# Mutating a minibinder against a RING-type E3 ubiquitin transferase

The binder covers a helical stretch of a RING-type E3 ubiquitin transferase from Percomorphaceae, together with neighbouring loops. This surface mixes charged and polar side chains with hydrophobic ones. All structures and binding effects described here are predictions, and none has been measured.

Target sequence: MEKNLVEPVPQFIPQHLICPLTKKMFVDPVKTAYGTVYERKAIEEHLKKNQYDPLAGPGNELEMNDIRADQDMKKRVMDHRSRQIRF

Starting binder, 92 residues: HDDDDIDELKKQVKDLLKRAKEALEKIENDDDDDDDDKKDLKDILIELIKLLEKLLEFVEKGEISRERAEEIIEVLKEELDIIEEDIKDDED

Binder helix 2 runs along the target's Gln71, Lys74, Lys75, Met78 and Ser82 towards Ile85 and Phe87. Helix 3 lies beside it, reaching the target's Leu5, Val27, Asp28 and Arg81. Each candidate is built on the best design so far and compared with it. Mutations always refer to the binder.

## Ile44Trp

Ile44Trp is expected to reduce affinity greatly. In helix 2, Ile44 rests against the target's Lys74, Lys75 and Met78, where it can cover methionine and the hydrocarbon stems of the lysines. With tryptophan, no reliable binding arrangement emerges, suggesting that the indole ring is too large for this space.

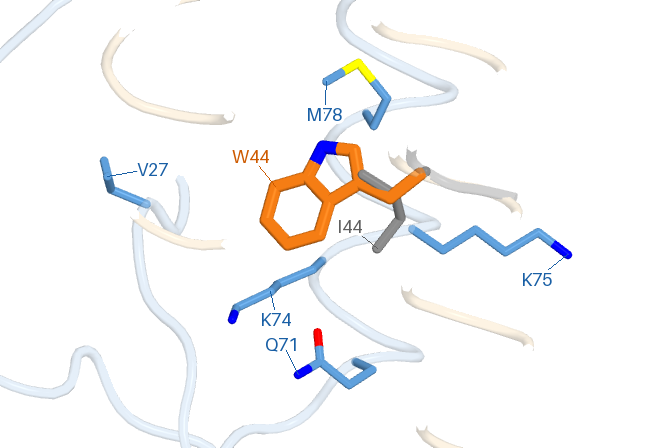
Ile44Trp overlaid on the earlier pose, with the old side chain gray, the new one orange and target residues, including Lys74, Lys75 and Met78, blue. Here and below, any dashes link polar atoms that lie close in one sampled model; the text counts only contacts that most of the models share.

## Asp37Arg

A large loss of affinity is expected from Asp37Arg. Asp37, in helix 2, touches the target's Gln71, whereas the mutant cannot be placed on the target with confidence. A long cation may be unwelcome near this lysine-bearing helix, although the original contact alone does not explain the loss.

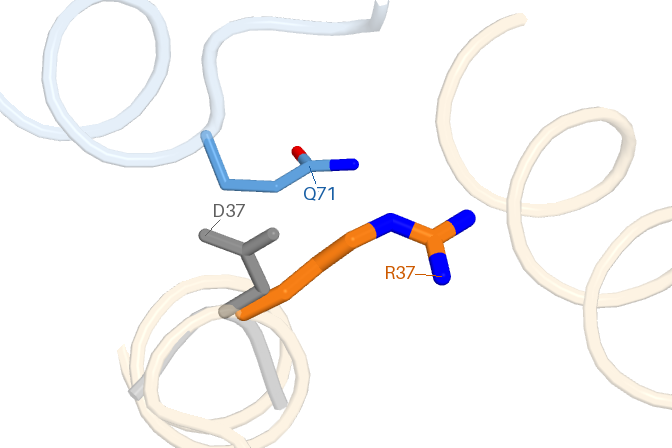
Asp37Arg overlaid on the earlier pose beside target Gln71.

## Leu41Trp

Leu41Trp is expected to reduce affinity sharply. Leu41 also lies against the target's Gln71 from helix 2, and the predicted complex becomes uncertain when it is replaced. A rigid, bulky ring probably cannot settle into the room that leucine occupies.

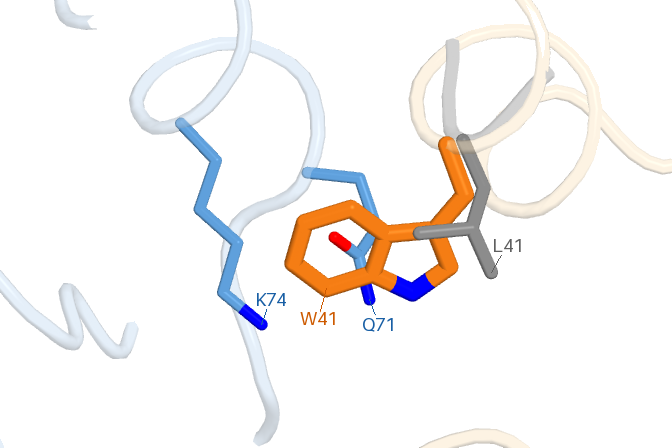
Leu41Trp overlaid on the earlier pose near target Gln71 and Lys74.

## Asp37Gly + Asp40Glu

Together, Asp37Gly + Asp40Glu are expected to reduce affinity greatly. Both helix 2 aspartates contact the target's Gln71, and Asp40 also touches Lys75 while sitting near the like-charged Asp72. The candidate has no dependable pose. Glycine may destabilize the helix, or glutamate may bring its charge closer to Asp72, but the effects cannot be separated.

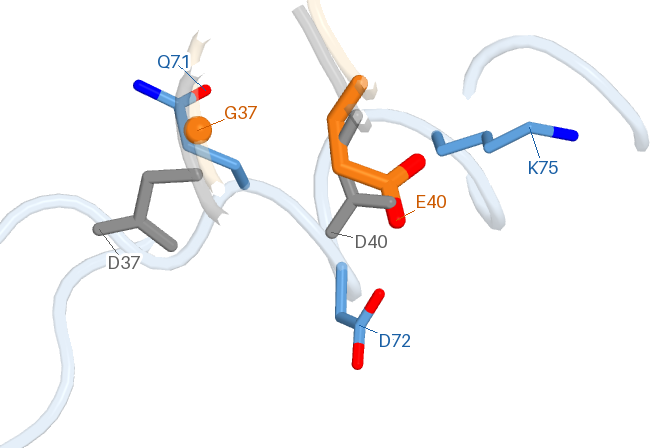
Asp37Gly + Asp40Glu with target Gln71, Asp72 and Lys75.

## Asp43Lys

With Asp43Lys, affinity is expected to fall steeply. Asp43 in helix 2 forms a salt bridge with the target's Lys75, and reversing its charge leaves no convincing complex. Repulsion between the two lysines is a likely cause.

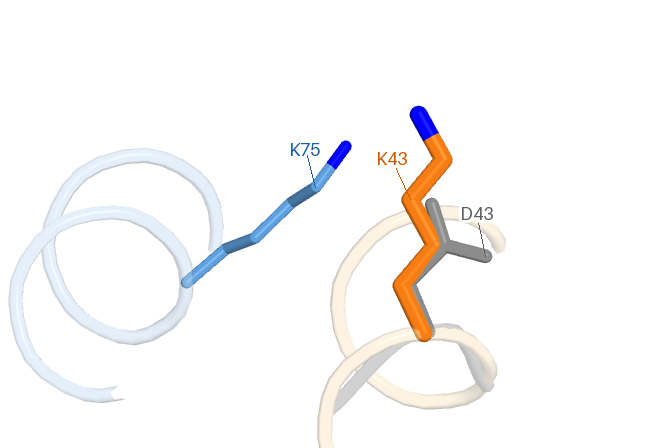
Asp43Lys overlaid on the earlier pose beside target Lys75.

## Leu51Val

Leu51Val is expected to reduce affinity by a wide margin. Leu51 extends from helix 2 to the target's Ser82 and Ile85, while the valine version finds no reliable placement. Valine is shorter and less favorable in helices, so it may both leave a gap and weaken the scaffold. The starting binder remains the best design so far.

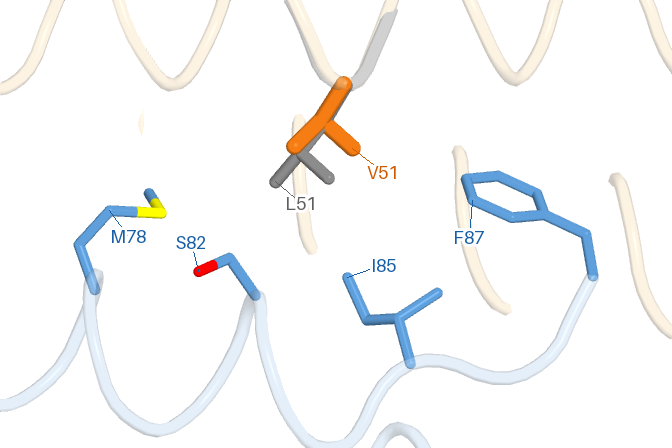
Leu51Val overlaid on the earlier pose among target Met78, Ser82, Ile85 and Phe87.

## Glu47Leu + Asp86Asn

Glu47Leu + Asp86Asn is expected to enhance affinity. In helix 2, Leu47 keeps glutamate's contacts with the target's Met78 and Ser82 but gives up the hydrogen bond to Ser82. A nonpolar side chain plausibly suits methionine better than a charged one. In helix 3, Asn86 exchanges a hydrogen bond to the target's Gln71 and a salt bridge with Lys74 for a hydrogen bond to Arg40.

Binder Asp40 and Glu79 also gain salt bridges with Lys75 and Lys74, respectively. Neither mutation can be credited alone, and both are carried forward.

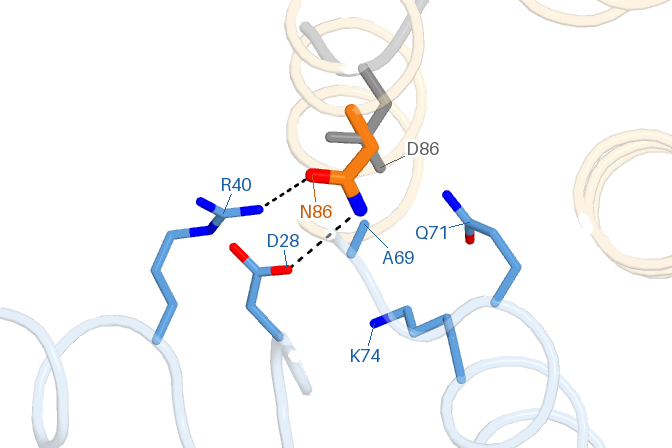
Asp86Asn with target Arg40, Gln71 and Lys74.

## Ile72Phe + Asn86His

The combination Ile72Phe + Asn86His is expected to reduce affinity greatly. In helix 3, Ile72 contacts the target's Ile85 and Phe87, whereas phenylalanine meets Gln84 and Ile85. His86 loses the hydrogen bond to Arg40 and finds no lasting partner. The whole binder shifts, perhaps to accommodate the larger ring at position 72, though either mutation could be responsible.

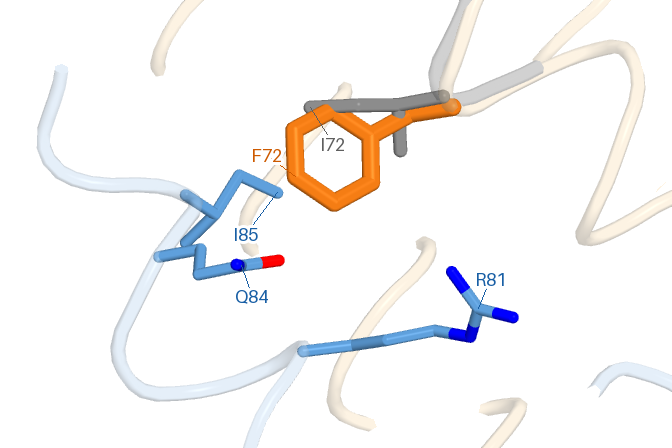
Ile72Phe near target Arg81, Gln84 and Ile85, with the old binder overlaid on the new pose.

## Ile64Lys + Leu76Val

A severe drop in affinity is expected for Ile64Lys + Leu76Val. Ile64, in the loop between helices 2 and 3, lies against the target's Phe87, while Leu76 in helix 3 only grazes Ile85. No trustworthy pose remains. Lysine may spoil the hydrophobic surroundings of Phe87, and valine may loosen the binder's own packing.

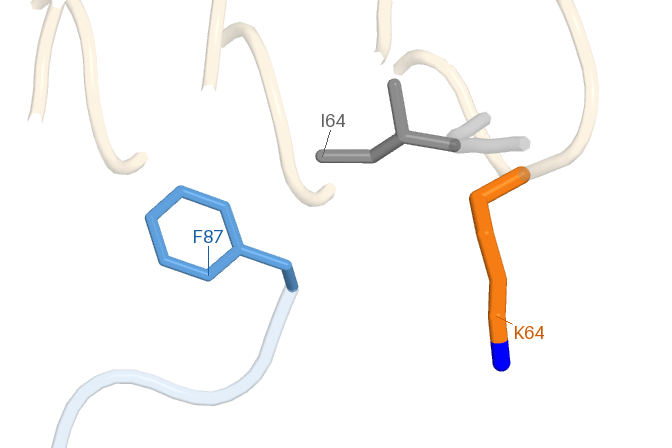
Ile64Lys overlaid on the earlier pose beside target Phe87.

## Ile83Met + Glu85Arg

Ile83Met + Glu85Arg is expected to enhance affinity. Neither helix 3 position previously has a steady contact. Met83 now reaches the target's Lys74, and Arg85 forms a salt bridge with Asp28 despite lying near the positive Arg40. Binder Leu48 gains contact with Met78, while Asp40 and Asp43 lose their salt bridges with Lys75. The added packing and new charge pair may outweigh those losses, and both mutations are kept.

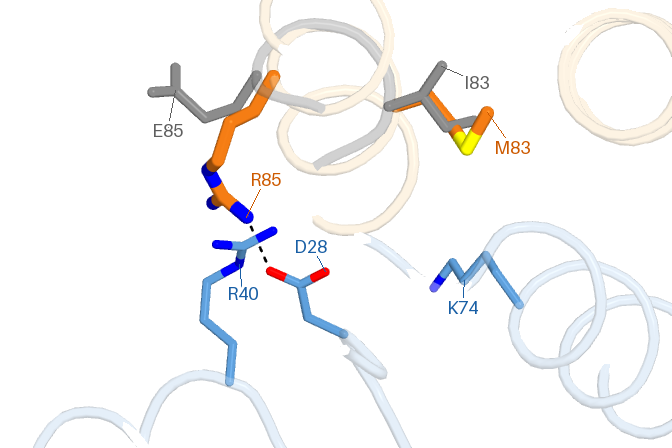
Ile83Met + Glu85Arg with target Asp28, Arg40 and Lys74.

## Glu79His + Arg85Leu

Glu79His + Arg85Leu, both in helix 3, is expected to reduce affinity strongly. Glu79 forms salt bridges with the target's Lys74 and Arg81. Histidine still touches Met78 and hydrogen-bonds to Arg81, but lacks the negative charge. Leu85 loses the bridge to Asp28 and makes no steady contact. Removing these charge pairs together probably accounts for the decline.

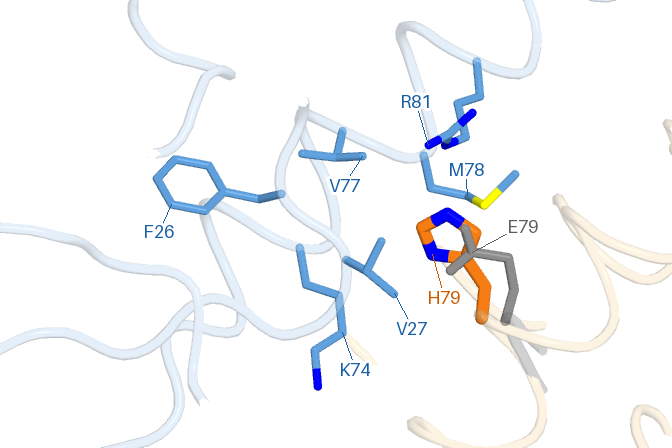
Glu79His among target Lys74, Met78 and Arg81.

## Arg85Ser + Asp89Leu

Arg85Ser + Asp89Leu is expected to leave affinity about the same. In helix 3, Ser85 gives up both the bridge to the target's Asp28 and the unfavorable closeness to Arg40, which Leu89 just brushes. Binder Asn86 gains a hydrogen bond to Asp28, and Asp43 regains its bridge to Lys75. Arg85 thus appears replaceable here, which points tentatively to Glu79 as the larger loss in the preceding candidate. Neither mutation is retained.

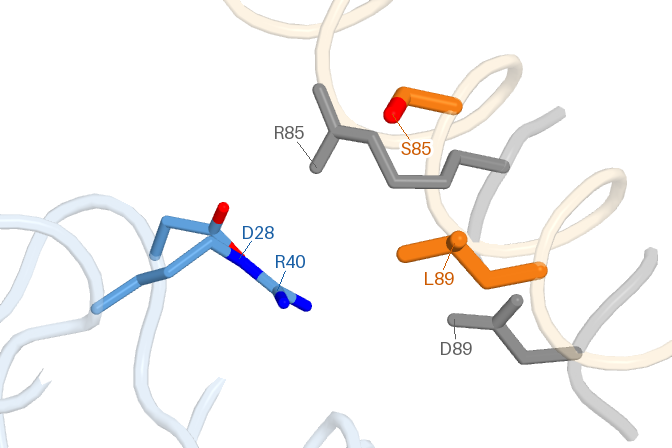
Arg85Ser + Asp89Leu with target Asp28 and Arg40.

## Phe58His

Little change in affinity is expected from Phe58His, and it is not adopted. Both side chains reach from helix 2 to the target's Phe87. A smaller, more polar ring apparently serves about as well.

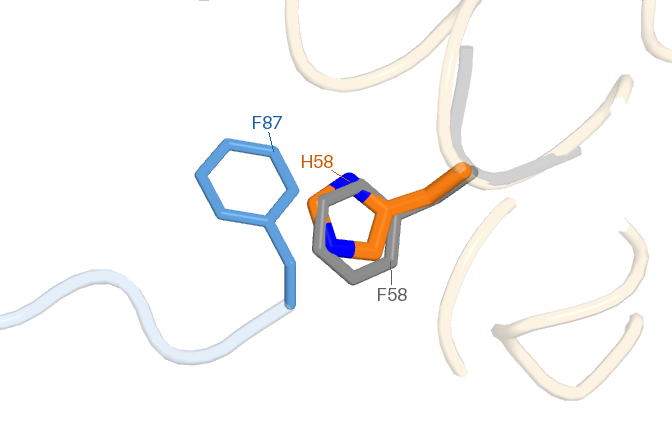
Phe58His beside target Phe87.

## Ile72Val + Glu78Gln

Affinity is expected to hold steady with Ile72Val + Glu78Gln, both in helix 3. Valine preserves the contact with the target's Phe87, suggesting that a smaller aliphatic group suffices. Glu78 has only a marginal contact with Val27, which glutamine loses. The best design so far stays as it is.

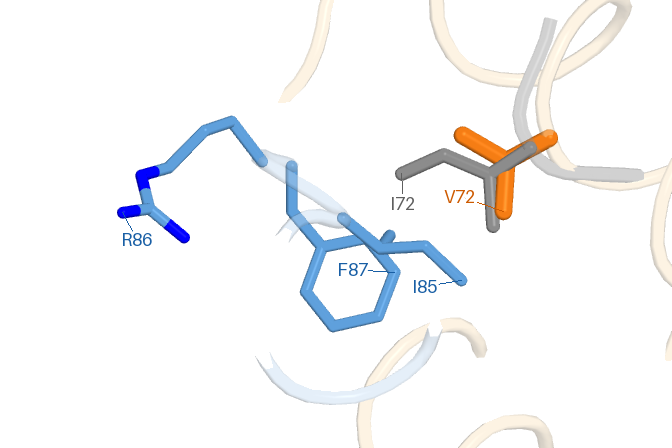
Ile72Val near target Ile85, Arg86 and Phe87.

## Leu41Met

Leu41Met is expected to enhance affinity and is carried forward. Methionine contacts the target's Gln71 just as leucine does. Elsewhere, binder Arg85 gains packing against Arg40 and Met83 loses contact with Lys74. These changes do not clearly explain the gain, but a flexible, unbranched chain may fit a space that tryptophan cannot.

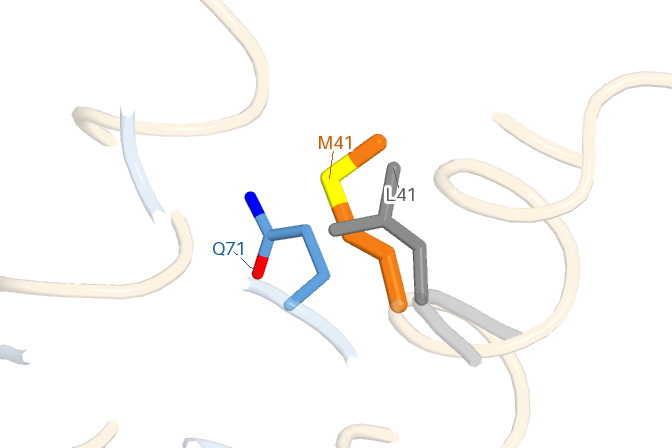
Leu41Met beside target Gln71.

## Asp32Gly + Asp40Thr

Asp32Gly + Asp40Thr is expected to have little effect on affinity. Loop position 32 stays clear of the target. In helix 2, Thr40 retains contact with the target's Gln71 and Lys75 and replaces the charge conflict with Asp72 by a hydrogen bond. Binder Leu51 loses contact with Ile85, possibly offsetting that benefit. The pair is set aside.

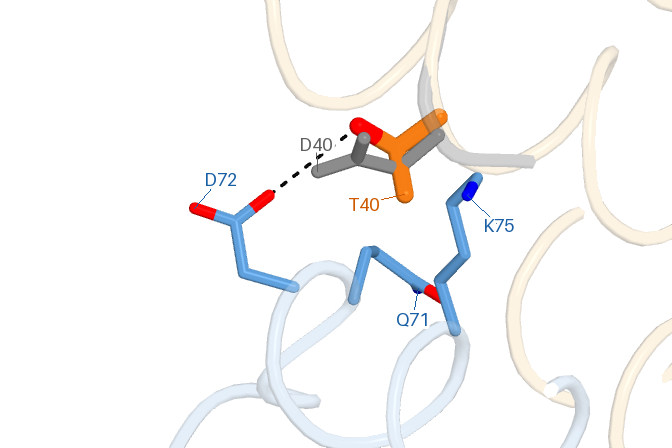
Asp40Thr with target Gln71, Asp72 and Lys75.

## Glu8Arg + Asn29Lys

No appreciable change in affinity is expected for Glu8Arg + Asn29Lys, which is not kept. Both positions lie in helix 1 and lack steady target contacts before and after mutation. Added positive charge seems tolerated away from the interface.

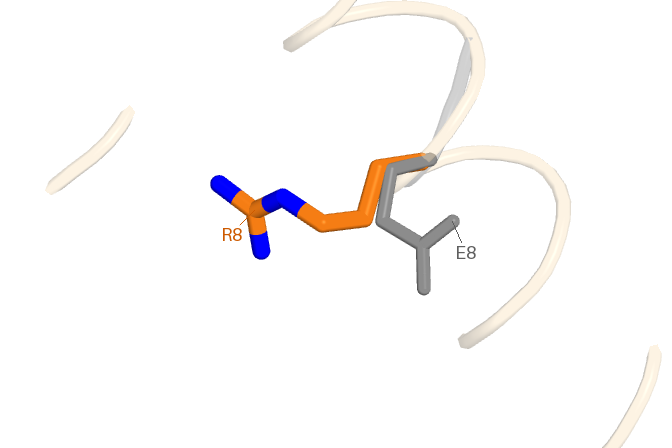
Glu8Arg, with no target residue close enough to be drawn.

## Asp43Glu + Val75Leu

Asp43Glu + Val75Leu is expected to leave affinity essentially unchanged, and neither is retained. Glu43 in helix 2 restores the salt bridge with the target's Lys75. Leu75 in helix 3 keeps valine's contact with Leu5 and adds Arg81 and Ile85. The contacts do not explain why these additions bring no predicted gain.

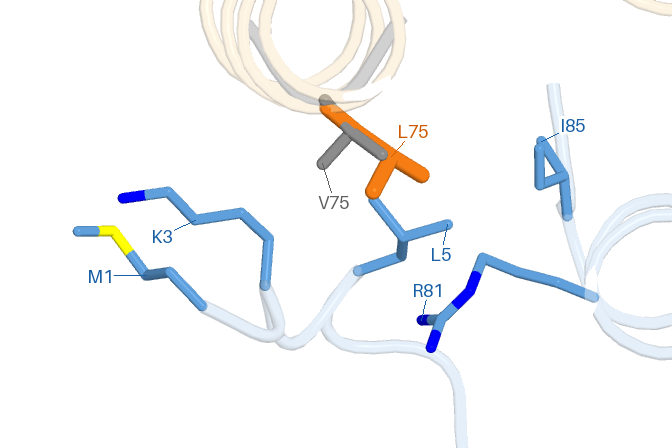
Val75Leu with target Leu5, Arg81 and Ile85.

## Lys10Ile + Asp89Glu

With Lys10Ile + Asp89Glu, affinity is expected to remain similar, so the pair is not adopted. Position 10 in helix 1 stays off the target. In helix 3, the longer Glu89 forms a salt bridge with the target's Arg40, where aspartate has no steady contact. Water may weaken this peripheral pairing enough to limit its value.

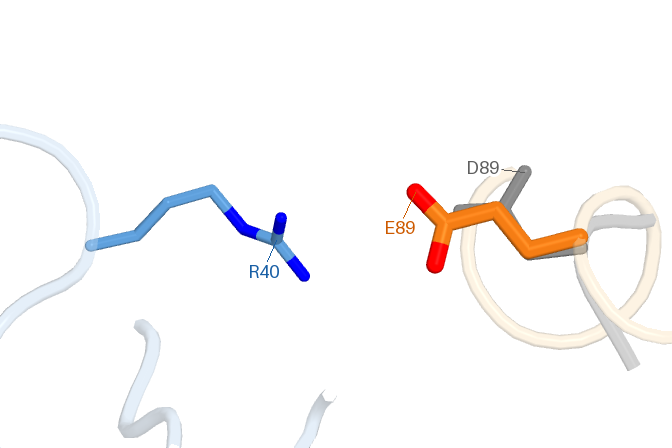
Asp89Glu beside target Arg40.

## The resulting design

The best design overall carries Leu41Met + Glu47Leu + Ile83Met + Glu85Arg + Asp86Asn. It is expected to bind far more tightly than the starting binder, and its interface is predicted with confidence. In this complex, Asn86 hydrogen-bonds to the target's Gln71, and Met83 has no steady target contact.

Final sequence: HDDDDIDELKKQVKDLLKRAKEALEKIENDDDDDDDDKKDMKDILILLIKLLEKLLEFVEKGEISRERAEEIIEVLKEELDIMERNIKDDED

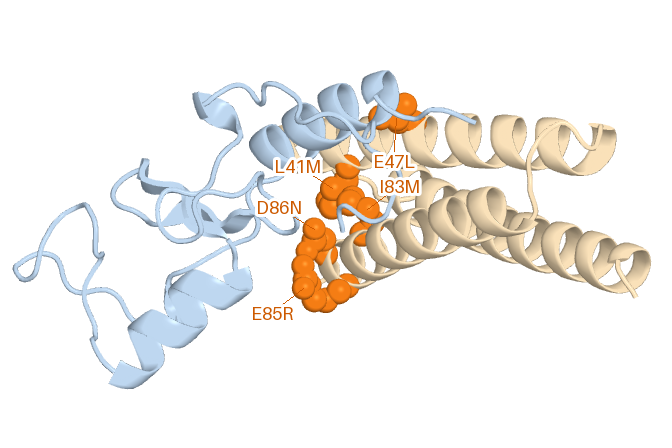
The whole final complex, with the target pale blue, the binder pale orange and side chains that differ from the start as orange spheres.

## What the target wants from a binder

The predictions favor medium-sized hydrophobic side chains along the target's helix: methionine at binder position 41 against Gln71, isoleucine at 44 against Lys74 and Lys75, and leucines at 47, 48 and 51 across Met78, Ser82 and Ile85. The target's Phe87 is best left in largely nonpolar surroundings, supplied by Leu55, Phe58, Ile64 and Ile72, with histidine tolerated at 58 and valine at 72.

Among polar positions, the predictions support an acid at binder position 79 between the target's Lys74 and Arg81, and aspartate at 37 beside Gln71. Arg68 holds the target's backbone, though it is never varied. Arg85 opposite Asp28 and Asn86 each arrive in a favorable pair of mutations, but their individual value is unresolved.

The clearest things to avoid are tryptophan at 41 or 44, valine at 51, arginine at 37 and lysine at 43. Phenylalanine at 72, lysine at 64 and histidine at 79 are also suspect, although each is tried only alongside another mutation. Extra peripheral salt bridges and changes to helix 1 offer little predicted benefit in these candidates.